# An antibody Fv against a translation elongation factor-like protein

Target sequence: MSEEIIGVVKTYFSKVGVAALEVTHGKISLGNTLKIKGHTTHFEMTVGSMQKDKQAILEAEIGDVIGIKVPERVRENDTVIKVTP

Starting Fv: VH: EVQLQQSGGELAKPGASVKMSCKSSGYDFILHEMHWAKQAAGAGLEWIGYIALFLDEIAYNAAFKGKATLAADKSSSTAYMAAAALTSEDSAVYYCARVHDSALAYWGQGTTLTVSS VL: DVLMTQAPLTLPVSLGDQASISCRSSQALLDSNGDTLLEWYLQKPGQSPALLIYKVSNRASGVPDRFSGSGSGTDFTLKISRVEAEDLGVYYCFQNLYEPLTFGGGTKLEIK

Folding the sequences together gives this model.
Amino acid sequence: MSEEIIGVVKTYFSKVGVAALEVTHGKISLGNTLKIKGHTTHFEMTVGSMQKDKQAILEAEIGDVIGIKVPERVRENDTVIKVTP
Amino acid sequence: EVQLQQSGGELAKPGASVKMSCKSSGYDFILHEMHWAKQAAGAGLEWIGYIALFLDEIAYNAAFKGKATLAADKSSSTAYMAAAALTSEDSAVYYCARVHDSALAYWGQGTTLTVSS
Amino acid sequence: DVLMTQAPLTLPVSLGDQASISCRSSQALLDSNGDTLLEWYLQKPGQSPALLIYKVSNRASGVPDRFSGSGSGTDFTLKISRVEAEDLGVYYCFQNLYEPLTFGGGTKLEIK
């Protein structure tokens, strides 16, 4: 198993449970496992859908800012970690 | 630093329309909700609605549907609120406010609208 | 719509007094994350509103620790331990969970 920091939370829209994430390293694809960590944040999730520019996407690359539904609240500057078996 | 600069005061005749602006700086405009509120002279605050460009969402207080229209221009980082079919009841100070950590953390200085009788 | 009821409407104080402002919501303000979305704003004379407290008890950046928020369910309180001249103005509670988002009617803090 490996963990790779791949991004950062830019904002959280609490009414819809959507985080805006910036990819800073590597890539994120549907089905990947992410860990989101911060001072008040610690959980894992599976990427079920991603949106960029209001369109569904399969993969996000460095520089992309994407919307992703999250199961718990996140905060600006929380770390996004990709976990691979 | 985050700043919200609202357009100058407006004097309008009954039946006219106005469009006021709220220019933001200091952060990525499209990633943050912009809310609007009304405060008539000597009155409390009334929430009008918000625009969230990242989500492609606009929401209105039902009391302002048909009166207010919210819009935004990404290229100038400017939010707009238009008000139509003006009456003296629309005379008020209108504020824009940007969300941070769910709360309305940053407020513009207000735009005063006076509708003549 | 969620009704936000503040008391008192006017609160006369002397400088240095403790002040207490009540806010009652017509329903609980608890979101799915376990946060209660109740905020307090101060509007000083001639100024825009400014955030004081969010999520019941968290002070916004730069807000002095003489301000404290508390409460649960539908009953909330803002306390000022020692009122200073710069604290004078109108205090609004605000619920940020149910649309339309709603403010309380305001409490004017003023000198006796």
């Amino acid at each position: 198993m490996s963990e790779e920091i791949i991004g950062v939370v830019k904002t959280y829209f609490s009414k819809v449970g959507v985080a805006a994430l910036e990819v800073t390293h590597g890539k994120i694809s549907l089905g990947n496992t992410l860990k989101i960590k911060g001072h008040t944040t610690h959980f894992e999730m599976t990427v079920g859908s991603m949106q960029k520019d209001k369109q569904a996407i399969l993969e996000a690359e460095i520089g992309d800012v994407i919307g992703i539904k999250v199961p718990e609240r996140v905060r600006e500057n929380d770390t996004v970690i990709k976990v691979t078996p | 630093e985050v700043q919200l600069q609202q357009s100058g005061g407006e004097l309008a005749k009954p039946g006219a329309s106005v469009k006021m602006s709220c220019k933001s700086s200091g952060y990525d405009f499209i990633l943050h909700e912009m809310h609007w509120a009304k405060q008539a002279a000597g009155a409390g605050l009334e929430w009008i609605g918000y625009i969230a460009l990242f989500l492609d969402e606009i929401a209105y207080n039902a009391a302002f549907k048909g009166k207010a229209t919210l819009a935004a221009d990404k290229s100038s980082s400017t939010a707009y609120m238009a008000a139509a079919a003006l009456t003296s009841e629309d005379s008020a100070v209108y504020y824009c406010a940007r969300v941070h950590d769910s709360a309305l953390a940053y407020w513009g200085q207000g735009t005063t609208l006076t509708v003549s009788s | 719509d969620v009704l936000m009821t503040q008391a008192p409407l006017t609160l006369p104080v002397s400088l240095g007094d403790q002040a207490s402002i009540s806010c009652r919501s017509s329903q609980a303000l608890l979101d799915s994350n376990g946060d209660t979305l109740l905020e307090w704003y101060l509007q000083k004379p001639g100024q825009s509103p400014a955030l004081l407290i969010y999520k019941v008890s968290n002070r916004a950046s730069g807000v002095p620790d003489r301000f404290s928020g508390s409460g649960s369910g539908t009953d909330f309180t803002l306390k000022i331990s020692r009122v200073e001249a710069e604290d004078l103005g109108v205090y609004y509670c605000f619920q940020n969970l149910y649309e339309p988002l709603t403010f309380g009617g305001g409490t004017k803090l003023e000198i006796k």

The target was a translation elongation factor-like protein. Its site combined strand residues, including F13, V18, A20, V65, I66 and G67, with several positive side chains: K10, K15, K54 and R73. Numbering runs sequentially along each chain and follows no antibody scheme.

In the starting design, heavy-chain F54 and L55 covered the nonpolar patch around target F13. Heavy-chain D56 formed a salt bridge with target K54, while light-chain D31 and D35 paired with target R73. All structures and outcomes here were computed predictions, and none was measured in a laboratory. Each design was made from and compared with the working design, the best one up to that point.

## CDR-H1 and CDR-H2 around target F13 and K54

Heavy-chain E33M with light-chain L101W was predicted to be deleterious. Heavy-chain E33 had rested against target F13, and light-chain L101 had grazed target K15. The mutant could not be placed reliably on the target, so there were no new contacts to explain the loss. The starting Fv remained the working design.

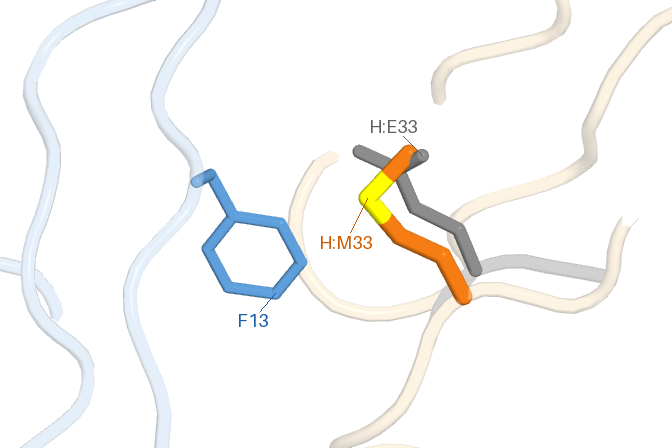
Heavy-chain E33M beside target F13, with the old side chain in gray, the new one in orange and target residues in blue. Dashes in these pictures mark polar contacts in a single prediction; the text follows the consensus of the predictions, so the two can differ.

Heavy-chain I30V/L53E left predicted binding essentially unchanged. Neither isoleucine nor valine at heavy-chain position 30 made a lasting contact. In CDR-H2, L53 had only brushed target K54, whereas the glutamate formed a salt bridge and a backbone hydrogen bond with it. Although an acid suits a lysine, the pair brought no net gain and was set aside.

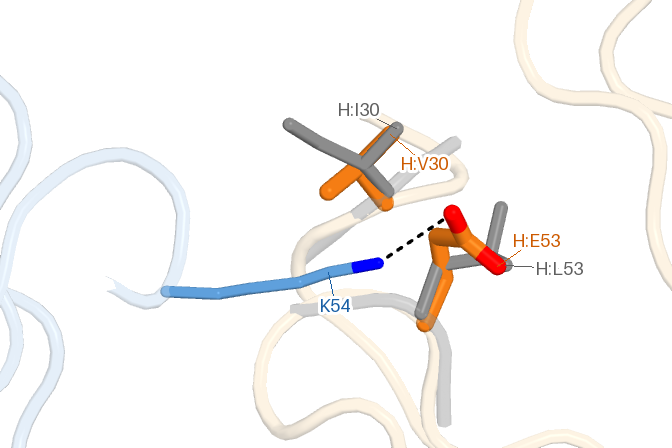
Heavy-chain I30V/L53E, shown with target K54.

With heavy-chain L31E/F54Y and light-chain N33W, predicted binding was greatly reduced, and the design was discarded. Heavy-chain L31 had lain against target K10, heavy-chain F54 against target F13, A20, V65, I66 and G67, and light-chain N33 against target R73. No dependable model of the complex emerged. Burying a tyrosine hydroxyl or accommodating a bulky tryptophan may have been costly, but the three mutations could not be separated.

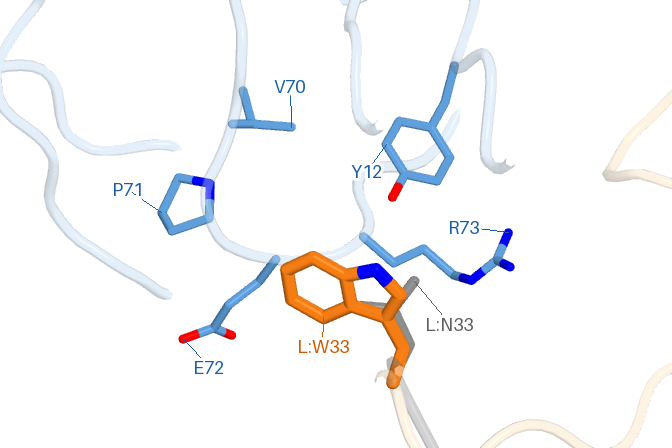
Light-chain N33W laid onto the earlier design's pose, with target Y12, V70, P71, E72 and R73.

Heavy-chain E33P alone was predicted to be neutral. Proline sat against target F13 as glutamate had, suggesting that this CDR-H1 contact needed no charge. Elsewhere, light-chain D31 lost its salt bridge to target R73. The working design stayed as it was.

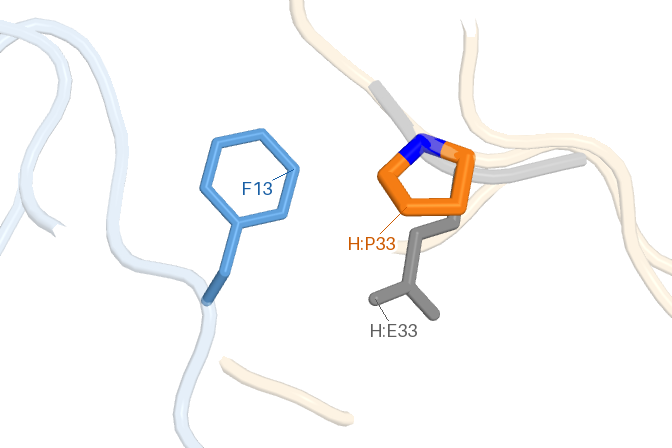
Heavy-chain E33P next to target F13.

## CDR-H3 near target S14 and R73

Heavy-chain S102D improved predicted binding. The serine had made no consistent contact, but the aspartate formed a hydrogen bond with target S14 and a salt bridge with target R73. A carboxylate can both accept a hydrogen bond and pair with arginine, which probably explains the gain. As the only mutation, it could be credited directly, and it entered the working design.

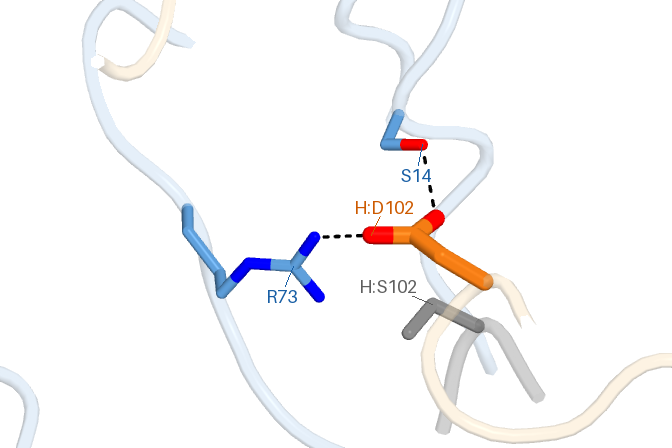
Heavy-chain S102D with target S14 and R73.

## The target's K10–F13 strand and K54 loop

The combination of heavy-chain L31F/E33D and light-chain D35I was predicted to be deleterious and was not kept. Heavy-chain F31 retained leucine's contacts with target K10 and T11, reached target A20 and V65, and added a backbone hydrogen bond to T11. However, the shorter heavy-chain D33 scarcely reached target F13, light-chain I35 lost the aspartate's faint contact with target R73, and heavy-chain L55 came away from target V16. These losses may have outweighed the broader contact of the ring.

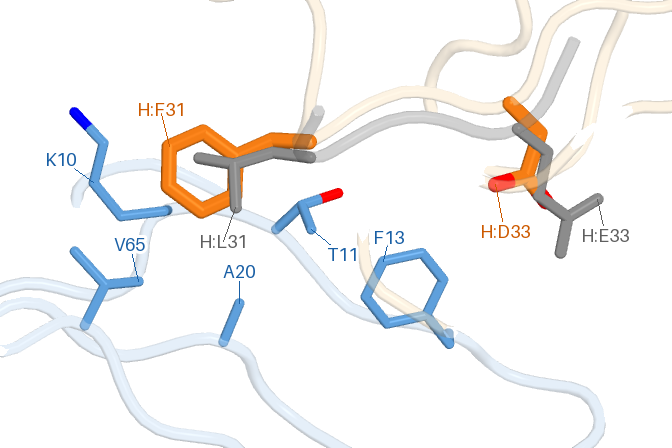
Heavy-chain L31F/E33D with target K10, T11, F13, A20 and V65.

Predicted binding was about the same after heavy-chain D28E/L53E. Neither original residue had held a steady contact in the working design. Heavy-chain E28 formed a salt bridge with target K10, and heavy-chain E53 again made a salt bridge and backbone hydrogen bond with target K54. E28 also approached target E76, and that repulsion may have offset some attraction. The pair was not adopted.

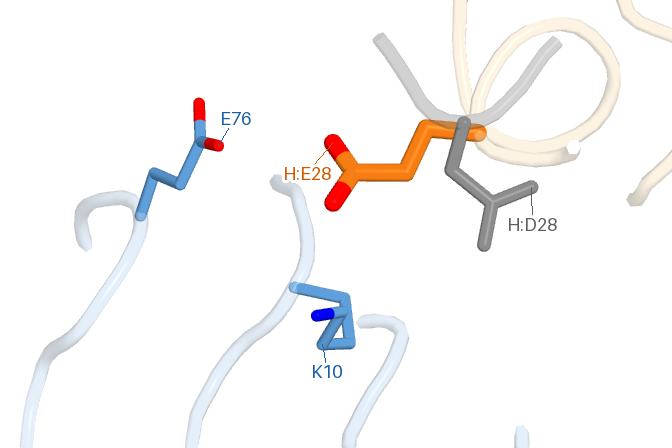
Heavy-chain D28E with target K10 and E76.

Heavy-chain L53E/A105D was predicted to be beneficial, and both mutations were carried forward. The glutamate supplied a salt bridge to target K54 that leucine could not make, while CDR-H3 position 105 had no stable contact before or after. Because L53E had already appeared in two neutral designs, the contacts did not fully explain the gain. The aspartate may have acted through loop shape or longer-range attraction to the positive site.

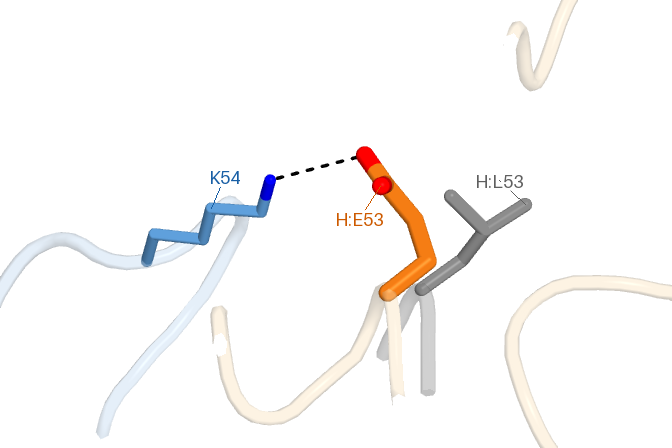
Heavy-chain L53E beside target K54.

Heavy-chain D28E/I30A/E33P improved predicted binding and gave the next working design. Within CDR-H1, the longer E28 reached target K10 to form a salt bridge, position 30 still made no steady contact, and P33 settled against target F13, which the glutamate had by then only skimmed. Heavy-chain E53 also gained a backbone hydrogen bond to target K54. D28E and E33P had each appeared in neutral designs, so the gain could have come from I30A, the combination or the changed background.

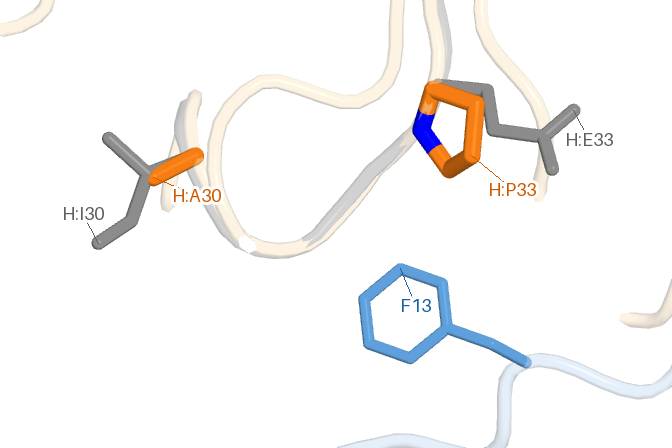
Heavy-chain I30A/E33P, shown with target F13.

## The light-chain loops and their heavy-chain partners

Heavy-chain H100Y with light-chain S32K/D35L was predicted to be neutral and was left behind. The tyrosine preserved histidine's hydrogen bond to target E76, and light-chain position 32 found no steady partner. Light-chain L35 gave up the salt bridge to target R73 for a glancing contact with target S14, while heavy-chain L31 lost its contact with target T11. That bridge may have been dispensable because heavy-chain D102 also paired with the arginine.

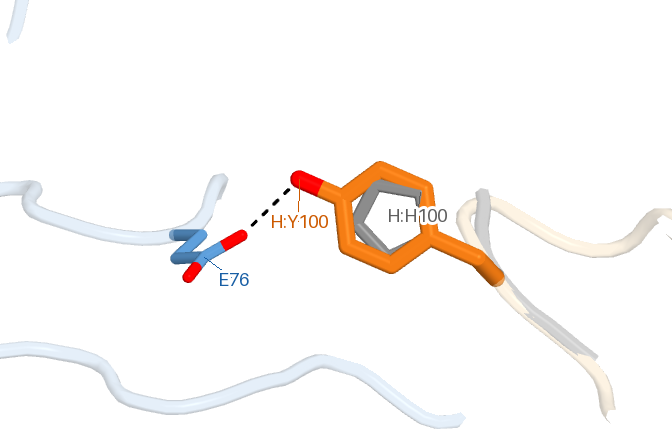
Heavy-chain H100Y with target E76.

Heavy-chain F54N with light-chain N96R/L97I was predicted to be strongly deleterious. The phenylalanine had covered the target's nonpolar patch. In CDR-L3, N96 had hydrogen-bonded to target K15, which light-chain L97 touched only lightly. The mutant had no reliable bound arrangement and was dropped. Replacing a large ring with a small polar group and putting arginine near a lysine were both plausible causes.

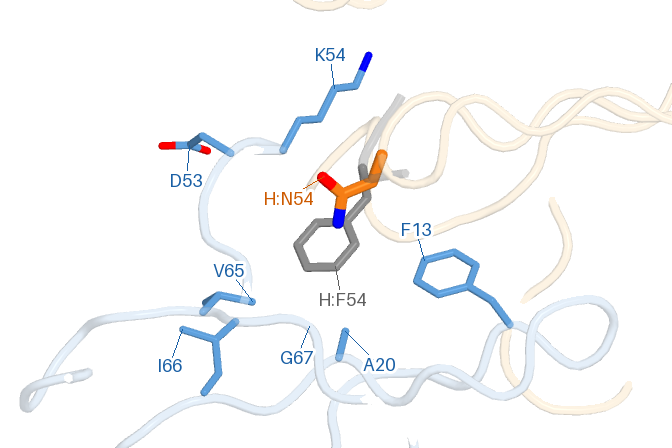
Heavy-chain F54N with target F13, A20, D53, K54, V65, I66 and G67.

Predicted binding was reduced by heavy-chain E53D/F54L with light-chain N33Y, so the working design stood. Heavy-chain D53 kept the salt bridge to target K54 but lost the backbone hydrogen bond. Heavy-chain L54 retained only target F13, losing A20, V65, I66 and G67. Light-chain Y33 replaced faint contacts with a hydrogen bond to target Y12 and packing against target E72 and R73. Heavy-chain A52 also met target F13, and heavy-chain E57 took over from L55 against target V16. The new contacts apparently did not compensate for those lost in CDR-H2.

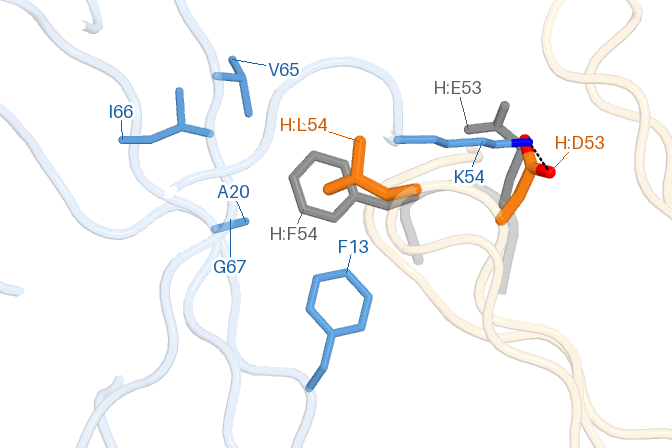
Heavy-chain E53D/F54L with target F13, A20, K54, V65, I66 and G67.

## The rim near target S14–V16 and K54

Heavy-chain E57D made no appreciable difference to predicted binding and was not retained. Shortening the acid removed a marginal contact with target V16, and heavy-chain L55 lost its packing there too. This suggested that target V16 contributed little.

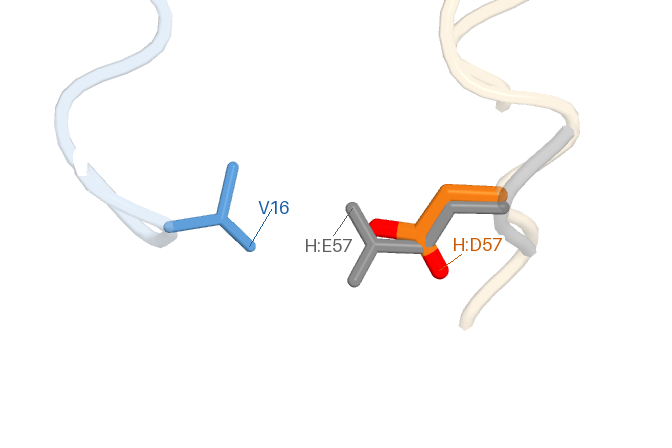
Heavy-chain E57D near target V16.

Pairing heavy-chain E57D with light-chain S32K was also predicted to be neutral. The same contacts with target V16 disappeared, while the lysine, unlike the serine, hydrogen-bonded to the backbone of target S14. That bond had been absent from the earlier S32K design and may have been easily displaced by water. Neither mutation was kept.

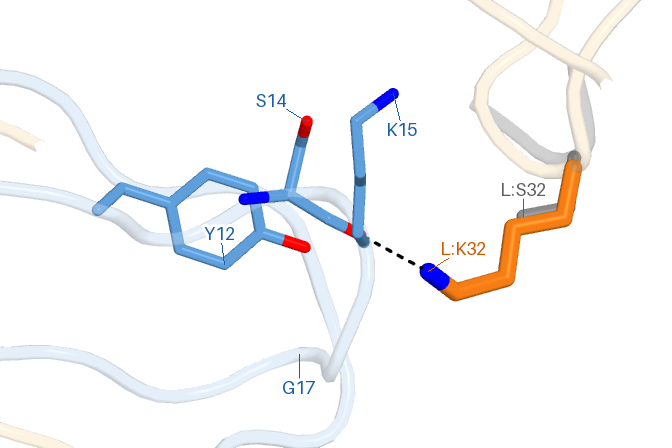
Light-chain S32K with target Y12, S14, K15 and G17.

Heavy-chain Y50H/D56G was predicted to be beneficial and joined the working design. The histidine lost tyrosine's slight contact with target K15. The glycine gave up aspartate's packing and salt bridge with target K54, and heavy-chain L55 again left target V16. These losses did not explain the improvement. Glycine may have eased the CDR-H2 backbone while heavy-chain E53 still paired with the lysine, but neither mutation was tested alone.

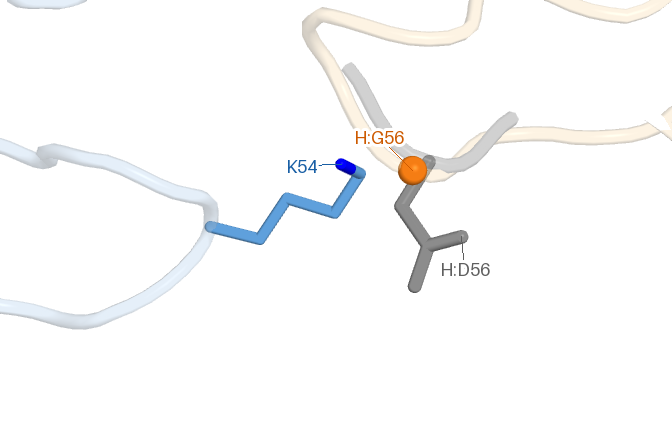
Heavy-chain D56G beside target K54.

## The interface as a whole

This was the best design overall, carrying heavy-chain D28E/I30A/E33P/Y50H/L53E/D56G/S102D/A105D and the original light chain. Its predicted binding was greatly improved over the start, and its interface was modelled with confidence.

Final Fv: VH: EVQLQQSGGELAKPGASVKMSCKSSGYEFALHPMHWAKQAAGAGLEWIGHIAEFLGEIAYNAAFKGKATLAADKSSSTAYMAAAALTSEDSAVYYCARVHDDALDYWGQGTTLTVSS VL: DVLMTQAPLTLPVSLGDQASISCRSSQALLDSNGDTLLEWYLQKPGQSPALLIYKVSNRASGVPDRFSGSGSGTDFTLKISRVEAEDLGVYYCFQNLYEPLTFGGGTKLEIK

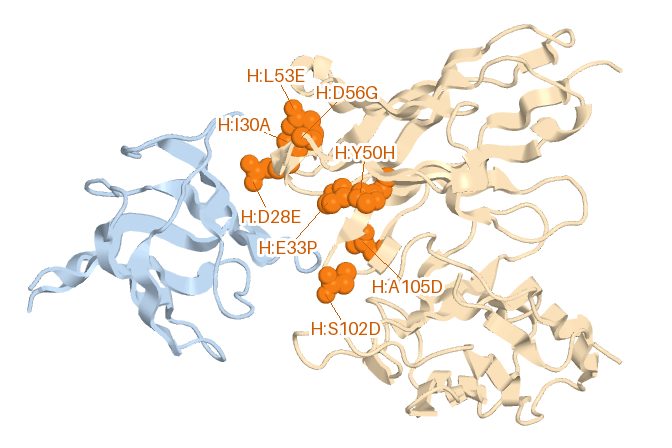
The whole final complex, with the target in pale blue, the binder in pale orange and side chains that differ from the start as orange spheres.

The predictions favored a nonpolar center. Heavy-chain F54 spanned target F13, A20 and V65–G67, supported by heavy-chain L55 on target F13 and V18, heavy-chain P33 on target F13, and heavy-chain L31 on target K10 and T11.

Around that center, they favored acids facing the target's positive residues. The clearest case was heavy-chain D102 at target S14 and R73. Heavy-chain E28 and E53, facing target K10 and K54, featured in gains only alongside other mutations. The light chain supplied polar partners: N33 for target Y12, D35 for target R73 and N96 for target K15.

The predictions disfavored every design that replaced heavy-chain F54, light-chain N33 or light-chain N96, or put methionine or aspartate at heavy-chain position 33, although all of these carried other mutations too. They also argued against adding contacts for their own sake, since new salt bridges sometimes brought no gain and one improved design gave a salt bridge up.